Client: Which surface of the target does this nanobody cover?

Consultant: It covers a largely hydrophobic patch of strands and neighbouring loops, with a helix at one edge, on the molybdopterin synthase sulfur carrier subunit from Alphaproteobacteria. All structures and binding outcomes here are computed by a structure prediction model, not measured.

Client: Here is the target sequence: MKLLYFAWVREKIGQTEENLPLPEGVSTVGGLISWLRARSPGHAAAFADPRLIRCAIGQEFAGLDTPLAGAAEVAFFPPVTGG

And here is the starting nanobody: QVQLVESGGGLVQAGGSLRLSCAASGLTSDSYIIAWFRRAPGKEREFVAAILLAIGLPYYADSVKGRFTISRDHAKNTVSLQMNSLRPEDTAVYYCAAASDDGIDTMPLDSAYDYWGQGTRVTVSA

Folding the sequences together gives this model.
Amino acid sequence: MKLLYFAWVREKIGQTEENLPLPEGVSTVGGLISWLRARSPGHAAAFADPRLIRCAIGQEFAGLDTPLAGAAEVAFFPPVTGG
Amino acid sequence: QVQLVESGGGLVQAGGSLRLSCAASGLTSDSYIIAWFRRAPGKEREFVAAILLAIGLPYYADSVKGRFTISRDHAKNTVSLQMNSLRPEDTAVYYCAAASDDGIDTMPLDSAYDYWGQGTRVTVSA
């Protein structure tokens, strides 16, 4: 599973992407975010407030309860500011 | 080095469809946002749609959601805007624009985009 990071999420984590097997006991986007928080200080900073994080699987936005099963790529990015 | 060339504009009756294309060259990676903006006569340039090139994630202005579809080709060199159910208020010059995907949070702002095409005219008659 490939994780992709954009904008200030990328900056805080210090990586554009990571390749990870799905962690044991992690089945949803929300579960993955919680697991990633413990990965480094950058991950903890990036995922400190899940309300500031948007997620996409494939070409569609994904919520925190979205299952990860079968996902090849999961992207994390900030909300788009309004006009 | 990044160059954007729009095509596919023309005259169409209300309710009709058009497909615009943006040919992008000089991209050094897939780390770009490719967007469509439009400018109607006497109006400011406004955001229409964008695609996060690396993953194909689309984003739409509320005024076009459900009617327009943005997509990318396999090589990520061409971005298309399929415009269905066209209305006279969609009449504008349509511009393709590109920015680094570092600016995803400012995606709807024309000032966030570094590269611009010359535009293609779309006219929707009643």

How do they meet?

Consultant: From the binder's CDR2 loop, Leu52, Ala54 and Ile55 gather around target Phe6. Binder Leu57 lies against target Ala56, Glu60, Phe61 and Phe77, and binder Tyr59 against target Phe61 and Val80. In CDR3, Asp101 and Asp102 form salt bridges with target Arg10, while Ile104, Asp105 and Pro108 follow the target stretch from Phe77 to Thr81. Numbering is sequential along each chain, not an antibody scheme. Each candidate is made from and compared with the template, the best design so far.

Client: What does Leu57Asn do in CDR2?

Consultant: It comes out far behind in the prediction. Leucine fits against target Ala56, Glu60, Phe61 and Phe77, whereas with asparagine the binder has no reliable placement. A polar amide is probably a poor partner for those aromatic rings.

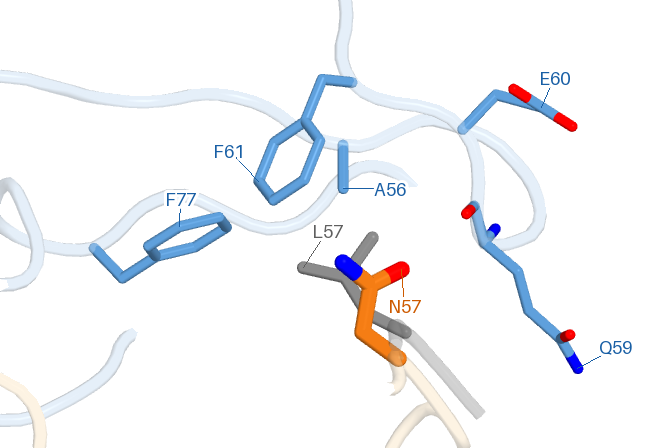
Binder Leu57Asn near target Ala56, Phe61 and Phe77, with the old side chain gray, the new one orange and target residues blue. In every panel, a dashed line is a polar contact in that particular model; the description keeps to bonds found in a majority of the models.

Client: And Leu57His?

Consultant: This candidate also falls far behind. Leucine's contacts give way to an uncertain pose, which suggests that a polar ring cannot stand in for a branched hydrocarbon here.

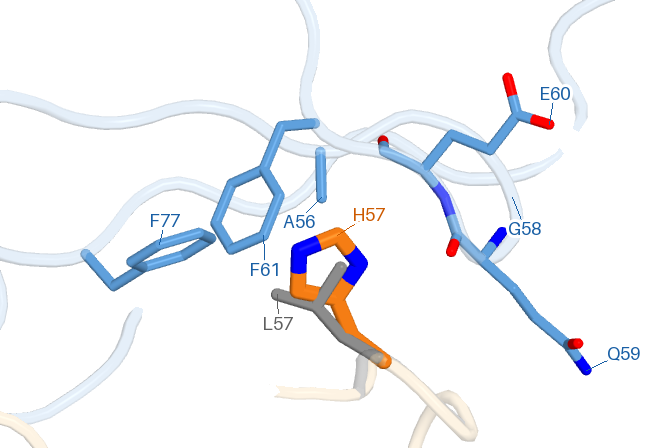
Leu57His laid onto the template's pose, near target Ala56, Phe61 and Phe77.

Client: How does Ala54Leu fare in the same loop?

Consultant: It comes out about level, so the template keeps alanine. Either side chain touches target Phe6, and the extra hydrophobic bulk finds no new partner.

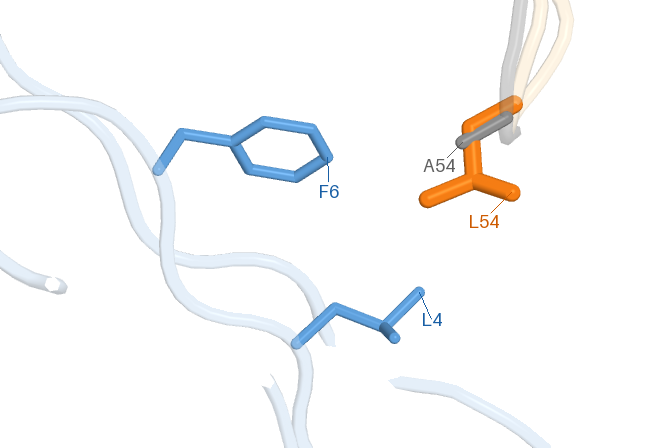
Ala54Leu beside target Leu4 and Phe6.

Client: What about Asp105Glu in CDR3?

Consultant: The prediction puts it far ahead, and it becomes the template. Like aspartate, glutamate rests on target Pro78 and shares a backbone-to-backbone hydrogen bond with Thr81, though a further bond to Thr81 drops out. Binder Ile55 gains target Ala75, and binder Ile104 trades target Pro78 for Phe6. The longer acid may let the loops settle better on the hydrophobic patch.

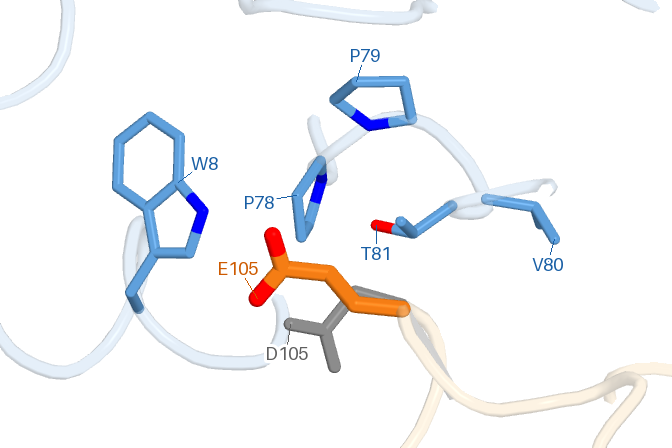
Asp105Glu with target Trp8, Pro78 and Thr81.

Client: What happens with Gly56Asp + Leu57Phe in CDR2?

Consultant: Together they land far behind. Binder Gly56 only grazes target Gln59, while aspartate makes a hydrogen bond to it involving the backbone. Phenylalanine keeps leucine's partners and adds Gln59. However, binder Ile55 loses target Ala75, and binder Ile104 loses target Phe6. Local gains may come at the cost of packing elsewhere, but neither substitution can be blamed alone.

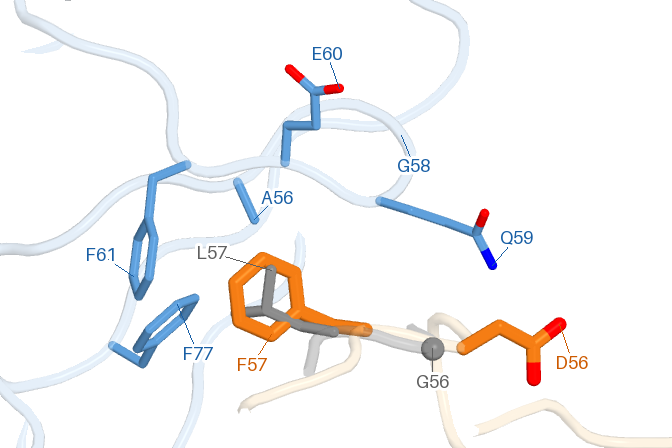
Gly56Asp + Leu57Phe near target Gln59, Phe61 and Phe77.

Client: How about Gly103Tyr in CDR3?

Consultant: It finishes roughly even with the template and is not kept. Neither residue makes lasting contact with the target, so the ring adds no packing. Binder Met107 loses its contact with target Val80, at no evident cost.

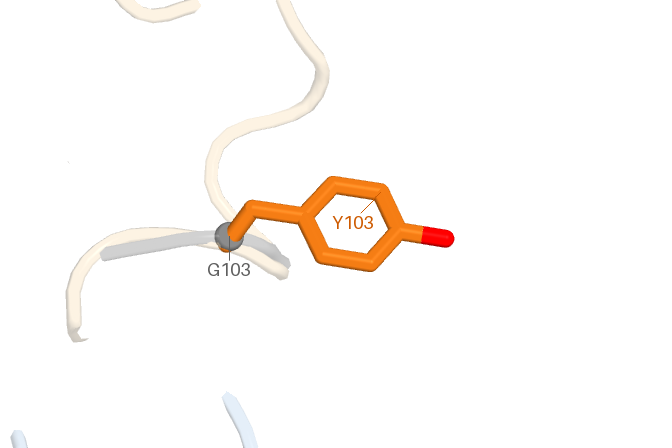
Gly103Tyr, with no target residue close enough to draw.

Client: And Ala99Val, also in CDR3?

Consultant: That comes out far behind in the prediction. Neither alanine nor valine steadily touches the target, yet the pose shifts, parting binder Ile55 from target Ala75 and binder Ile104 from target Phe6. The branched side chain may disturb the shape of the loop.

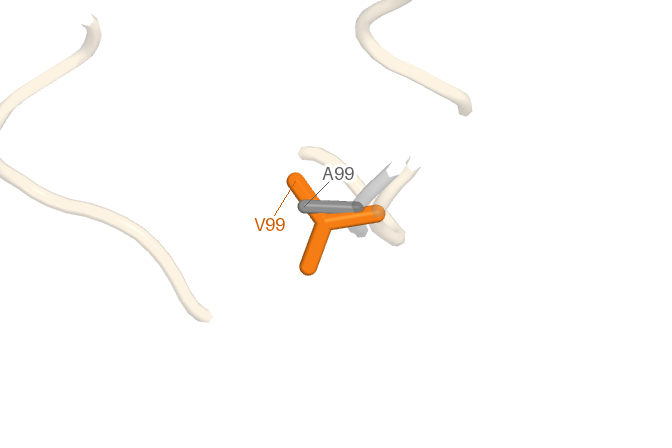
Ala99Val, with the old binder laid onto the new pose and no target residue close enough to draw.

Client: What comes of Ala54Lys + Ile104Phe, spanning both loops?

Consultant: The pair trails far behind. Lysine touches target Phe6 as alanine does, but residue 104 leaves Phe6 for target Phe77 and Val80. Binder Ile55 also loses target Ala75, and binder Tyr59 loses target Phe61. The rigid ring may fit less well than isoleucine, although this candidate cannot separate the substitutions.

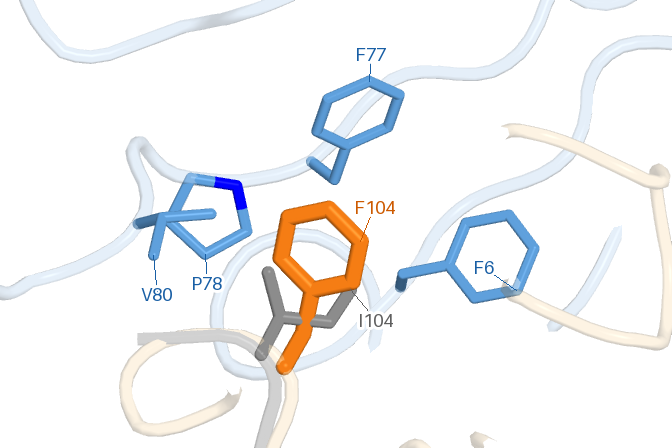
Ile104Phe among target Phe6, Phe77, Pro78 and Val80.

Client: Where does Ser111Asp in CDR3 end up?

Consultant: Far behind the template. Neither serine nor aspartate holds a contact with the target, so the contacts do not explain why this added charge fares poorly.

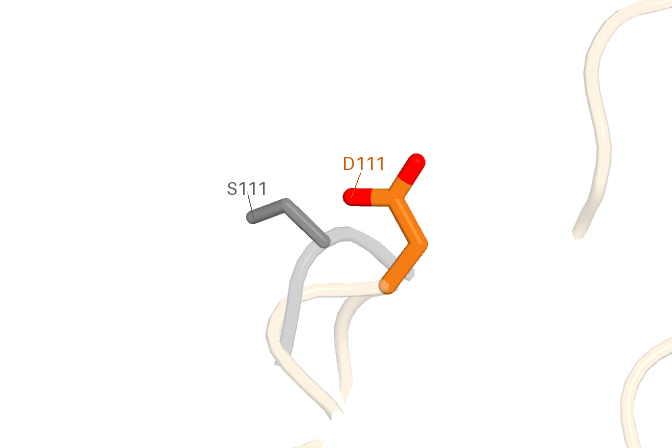
Ser111Asp, with no target residue near enough to show.

Client: What does Glu105Arg do?

Consultant: It drops far behind in the prediction. Arginine keeps the contact with target Pro78 and the backbone pairing with Thr81, and adds another hydrogen bond to Thr81. Binder Ile104 regains target Pro78, but binder Asp102 now lies near target Glu11. Repulsion between those acids could contribute, as could the charge reversal itself.

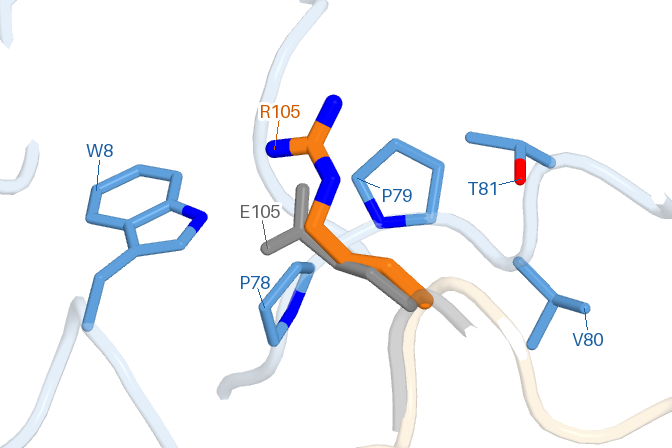
Glu105Arg with target Trp8, Pro78 and Thr81.

Client: How does Gly56Ser fare in CDR2?

Consultant: It comes out ahead and joins Glu105 in the template. Where glycine only brushes target Gln59, serine sits against it. A small polar side chain plausibly fills the space beside that amide without upsetting neighbouring contacts.

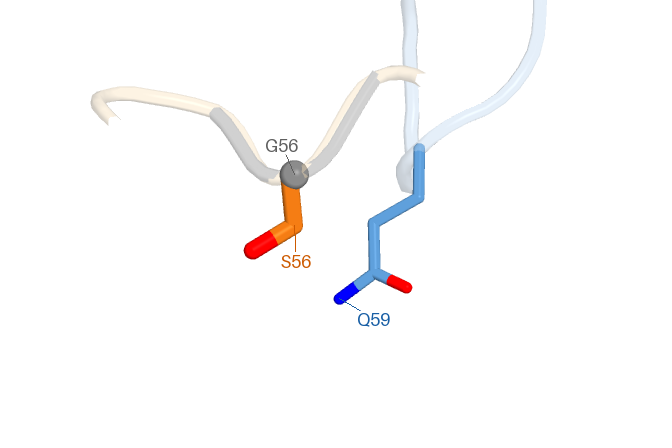
Gly56Ser beside target Gln59.

Client: And Tyr59Arg, further along that loop?

Consultant: The prediction places it far behind. Tyrosine spans target Phe61 and Val80, but with arginine no dependable pose emerges. A flexible, charged chain probably cannot cover that hydrophobic surface as the ring does.

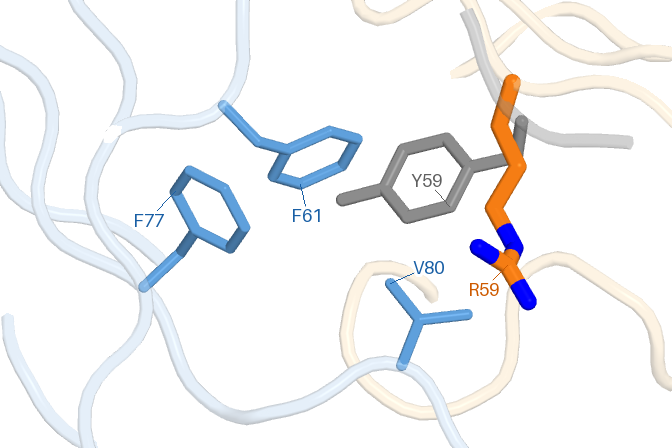
Tyr59Arg near target Phe61, Phe77 and Val80.

Client: What about Glu105Asn?

Consultant: It ends up far behind. In the current template, glutamate touches target Pro78 and has the further hydrogen bond to Thr81 alongside the backbone pairing, and asparagine preserves all of this. Binder Pro108 gains target Gly83, while binder Ile104 moves from target Phe6 to Pro78. That resembles the arrangement with aspartate, so these shorter polar side chains may seat the loop less well.

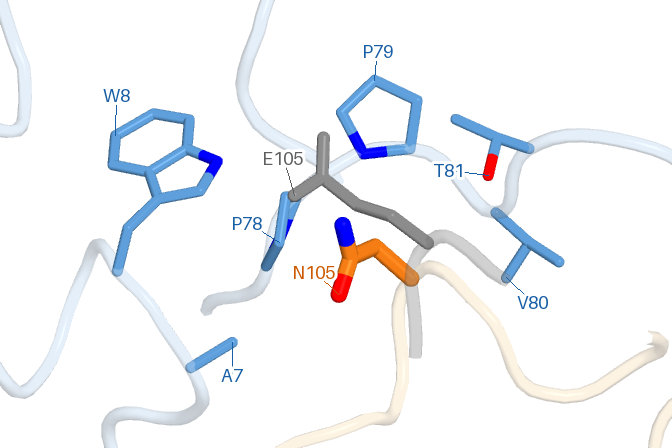
Glu105Asn with target Ala7, Trp8, Pro78 and Thr81.

Client: And Glu105Ala?

Consultant: Alanine comes out behind, though by less than asparagine. The hydrogen bonds to target Thr81 survive, but residue 105 no longer reaches target Pro78, and binder Met107 loses target Val80. Touching Pro78 cannot be the whole explanation, since aspartate, asparagine and arginine all do so. Glutamate's combination of length and charge seems to suit the site best.

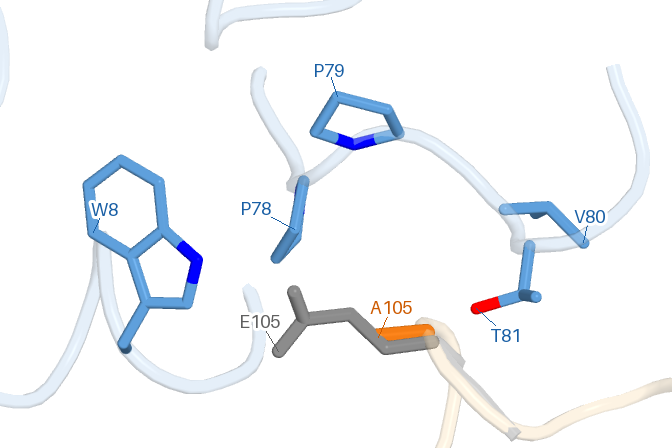
Glu105Ala with target Pro78, Val80 and Thr81.

Client: What happens with Ala54Lys + Pro108Met?

Consultant: This candidate moves ahead in the prediction, and both substitutions enter the template. The partners stay the same: target Phe6 for residue 54 in CDR2, and target Val80 for residue 108 in CDR3. Flexible methionine may fit the valine better, and lysine's hydrocarbon stem can lie along a ring, but neither is tested alone, so the credit belongs to the pair.

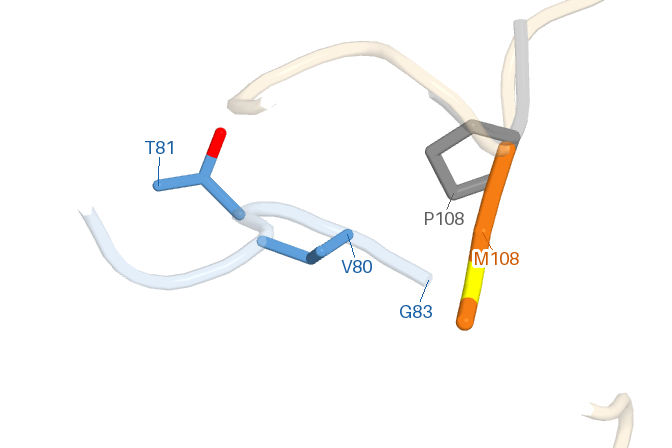
Pro108Met near target Val80, Thr81 and Gly83.

Client: How does Leu57Asn + Asp102Ile do?

Consultant: It comes out far behind. The template has binder Leu57 against target Phe61 and Phe77, and binder Asp102 paired with target Arg10, whereas this candidate cannot be placed with confidence. Leu57Asn alone has that effect on the starting design, so the cost of removing the salt bridge remains unknown.

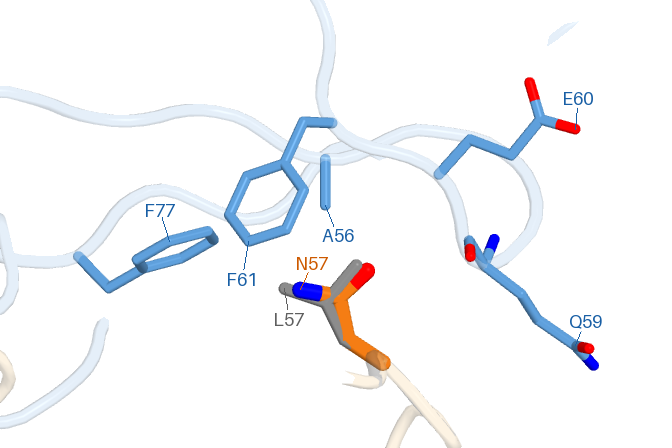
Leu57Asn, with the candidate laid onto the template's pose, near target Ala56, Phe61 and Phe77.

Client: What about Ile55Asp + Pro58Ala in CDR2?

Consultant: The prediction leaves it far behind. Binder Ile55 lies on target Phe6 and Ala75, and binder Pro58 skims target Gln59 and Phe61, but after the substitutions the pose is unresolved. A charge on the hydrophobic patch could be responsible, as could the loss of proline's stiffness.

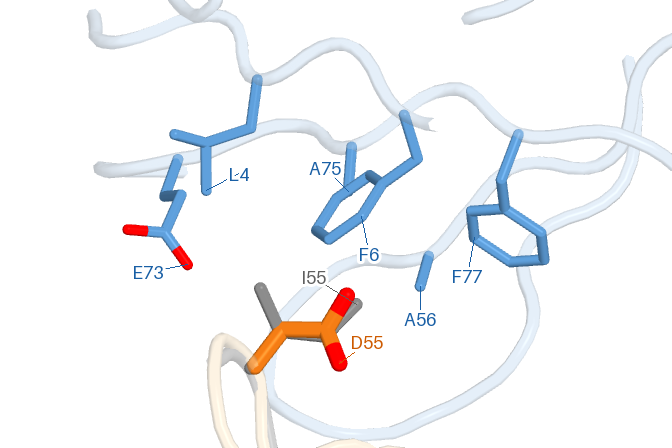
Ile55Asp, with the candidate laid onto the template's pose, near target Phe6, Glu73 and Ala75.

Client: Which design is best overall?

Consultant: The one carrying Ala54Lys + Gly56Ser + Asp105Glu + Pro108Met. It comes out far ahead of the start, with a confidently predicted interface. Its sequence is: QVQLVESGGGLVQAGGSLRLSCAASGLTSDSYIIAWFRRAPGKEREFVAAILLKISLPYYADSVKGRFTISRDHAKNTVSLQMNSLRPEDTAVYYCAAASDDGIETMMLDSAYDYWGQGTRVTVSA

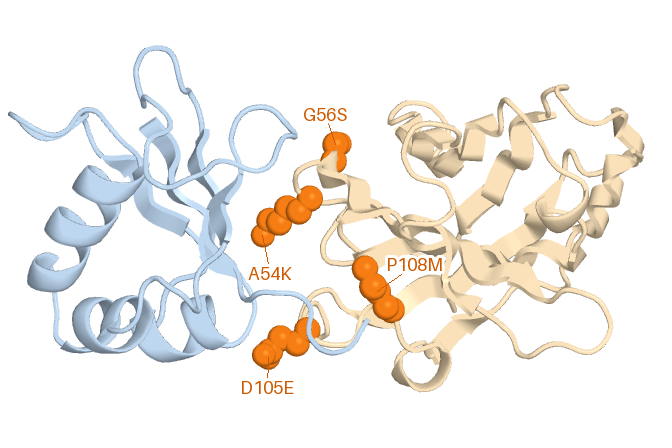
The whole final complex, with the target pale blue, the binder pale orange and side chains that differ from the start as orange spheres.

Client: So what does this target want from a binder?

Consultant: The predictions favor hydrophobic cover for its phenylalanines. That means binder Leu57 against target Phe61 and Phe77, the ring of binder Tyr59 across target Phe61 and Val80, and aliphatic binder Leu52, Ile55 and Ile104 around target Phe6. Binder position 54 is more permissive.

Around that core, they favor serine at binder position 56 beside target Gln59, and glutamate at 105, lying on target Pro78 with its backbone paired to Thr81. The best design also sets binder Met107 and Met108 on target Val80, with Met108 supported only alongside Lys54, and retains the salt bridge from binder Asp102 to target Arg10.

On the binder, the predictions argue against polar replacements at 57, arginine at 59, and aspartate, asparagine, arginine or alanine at 105. Aspartate at 55 or 56 and phenylalanine at 57 or 104 are suspect, though seen only in pairs. They also disfavor valine at 99 and aspartate at 111, so even positions with no steady target contact need care.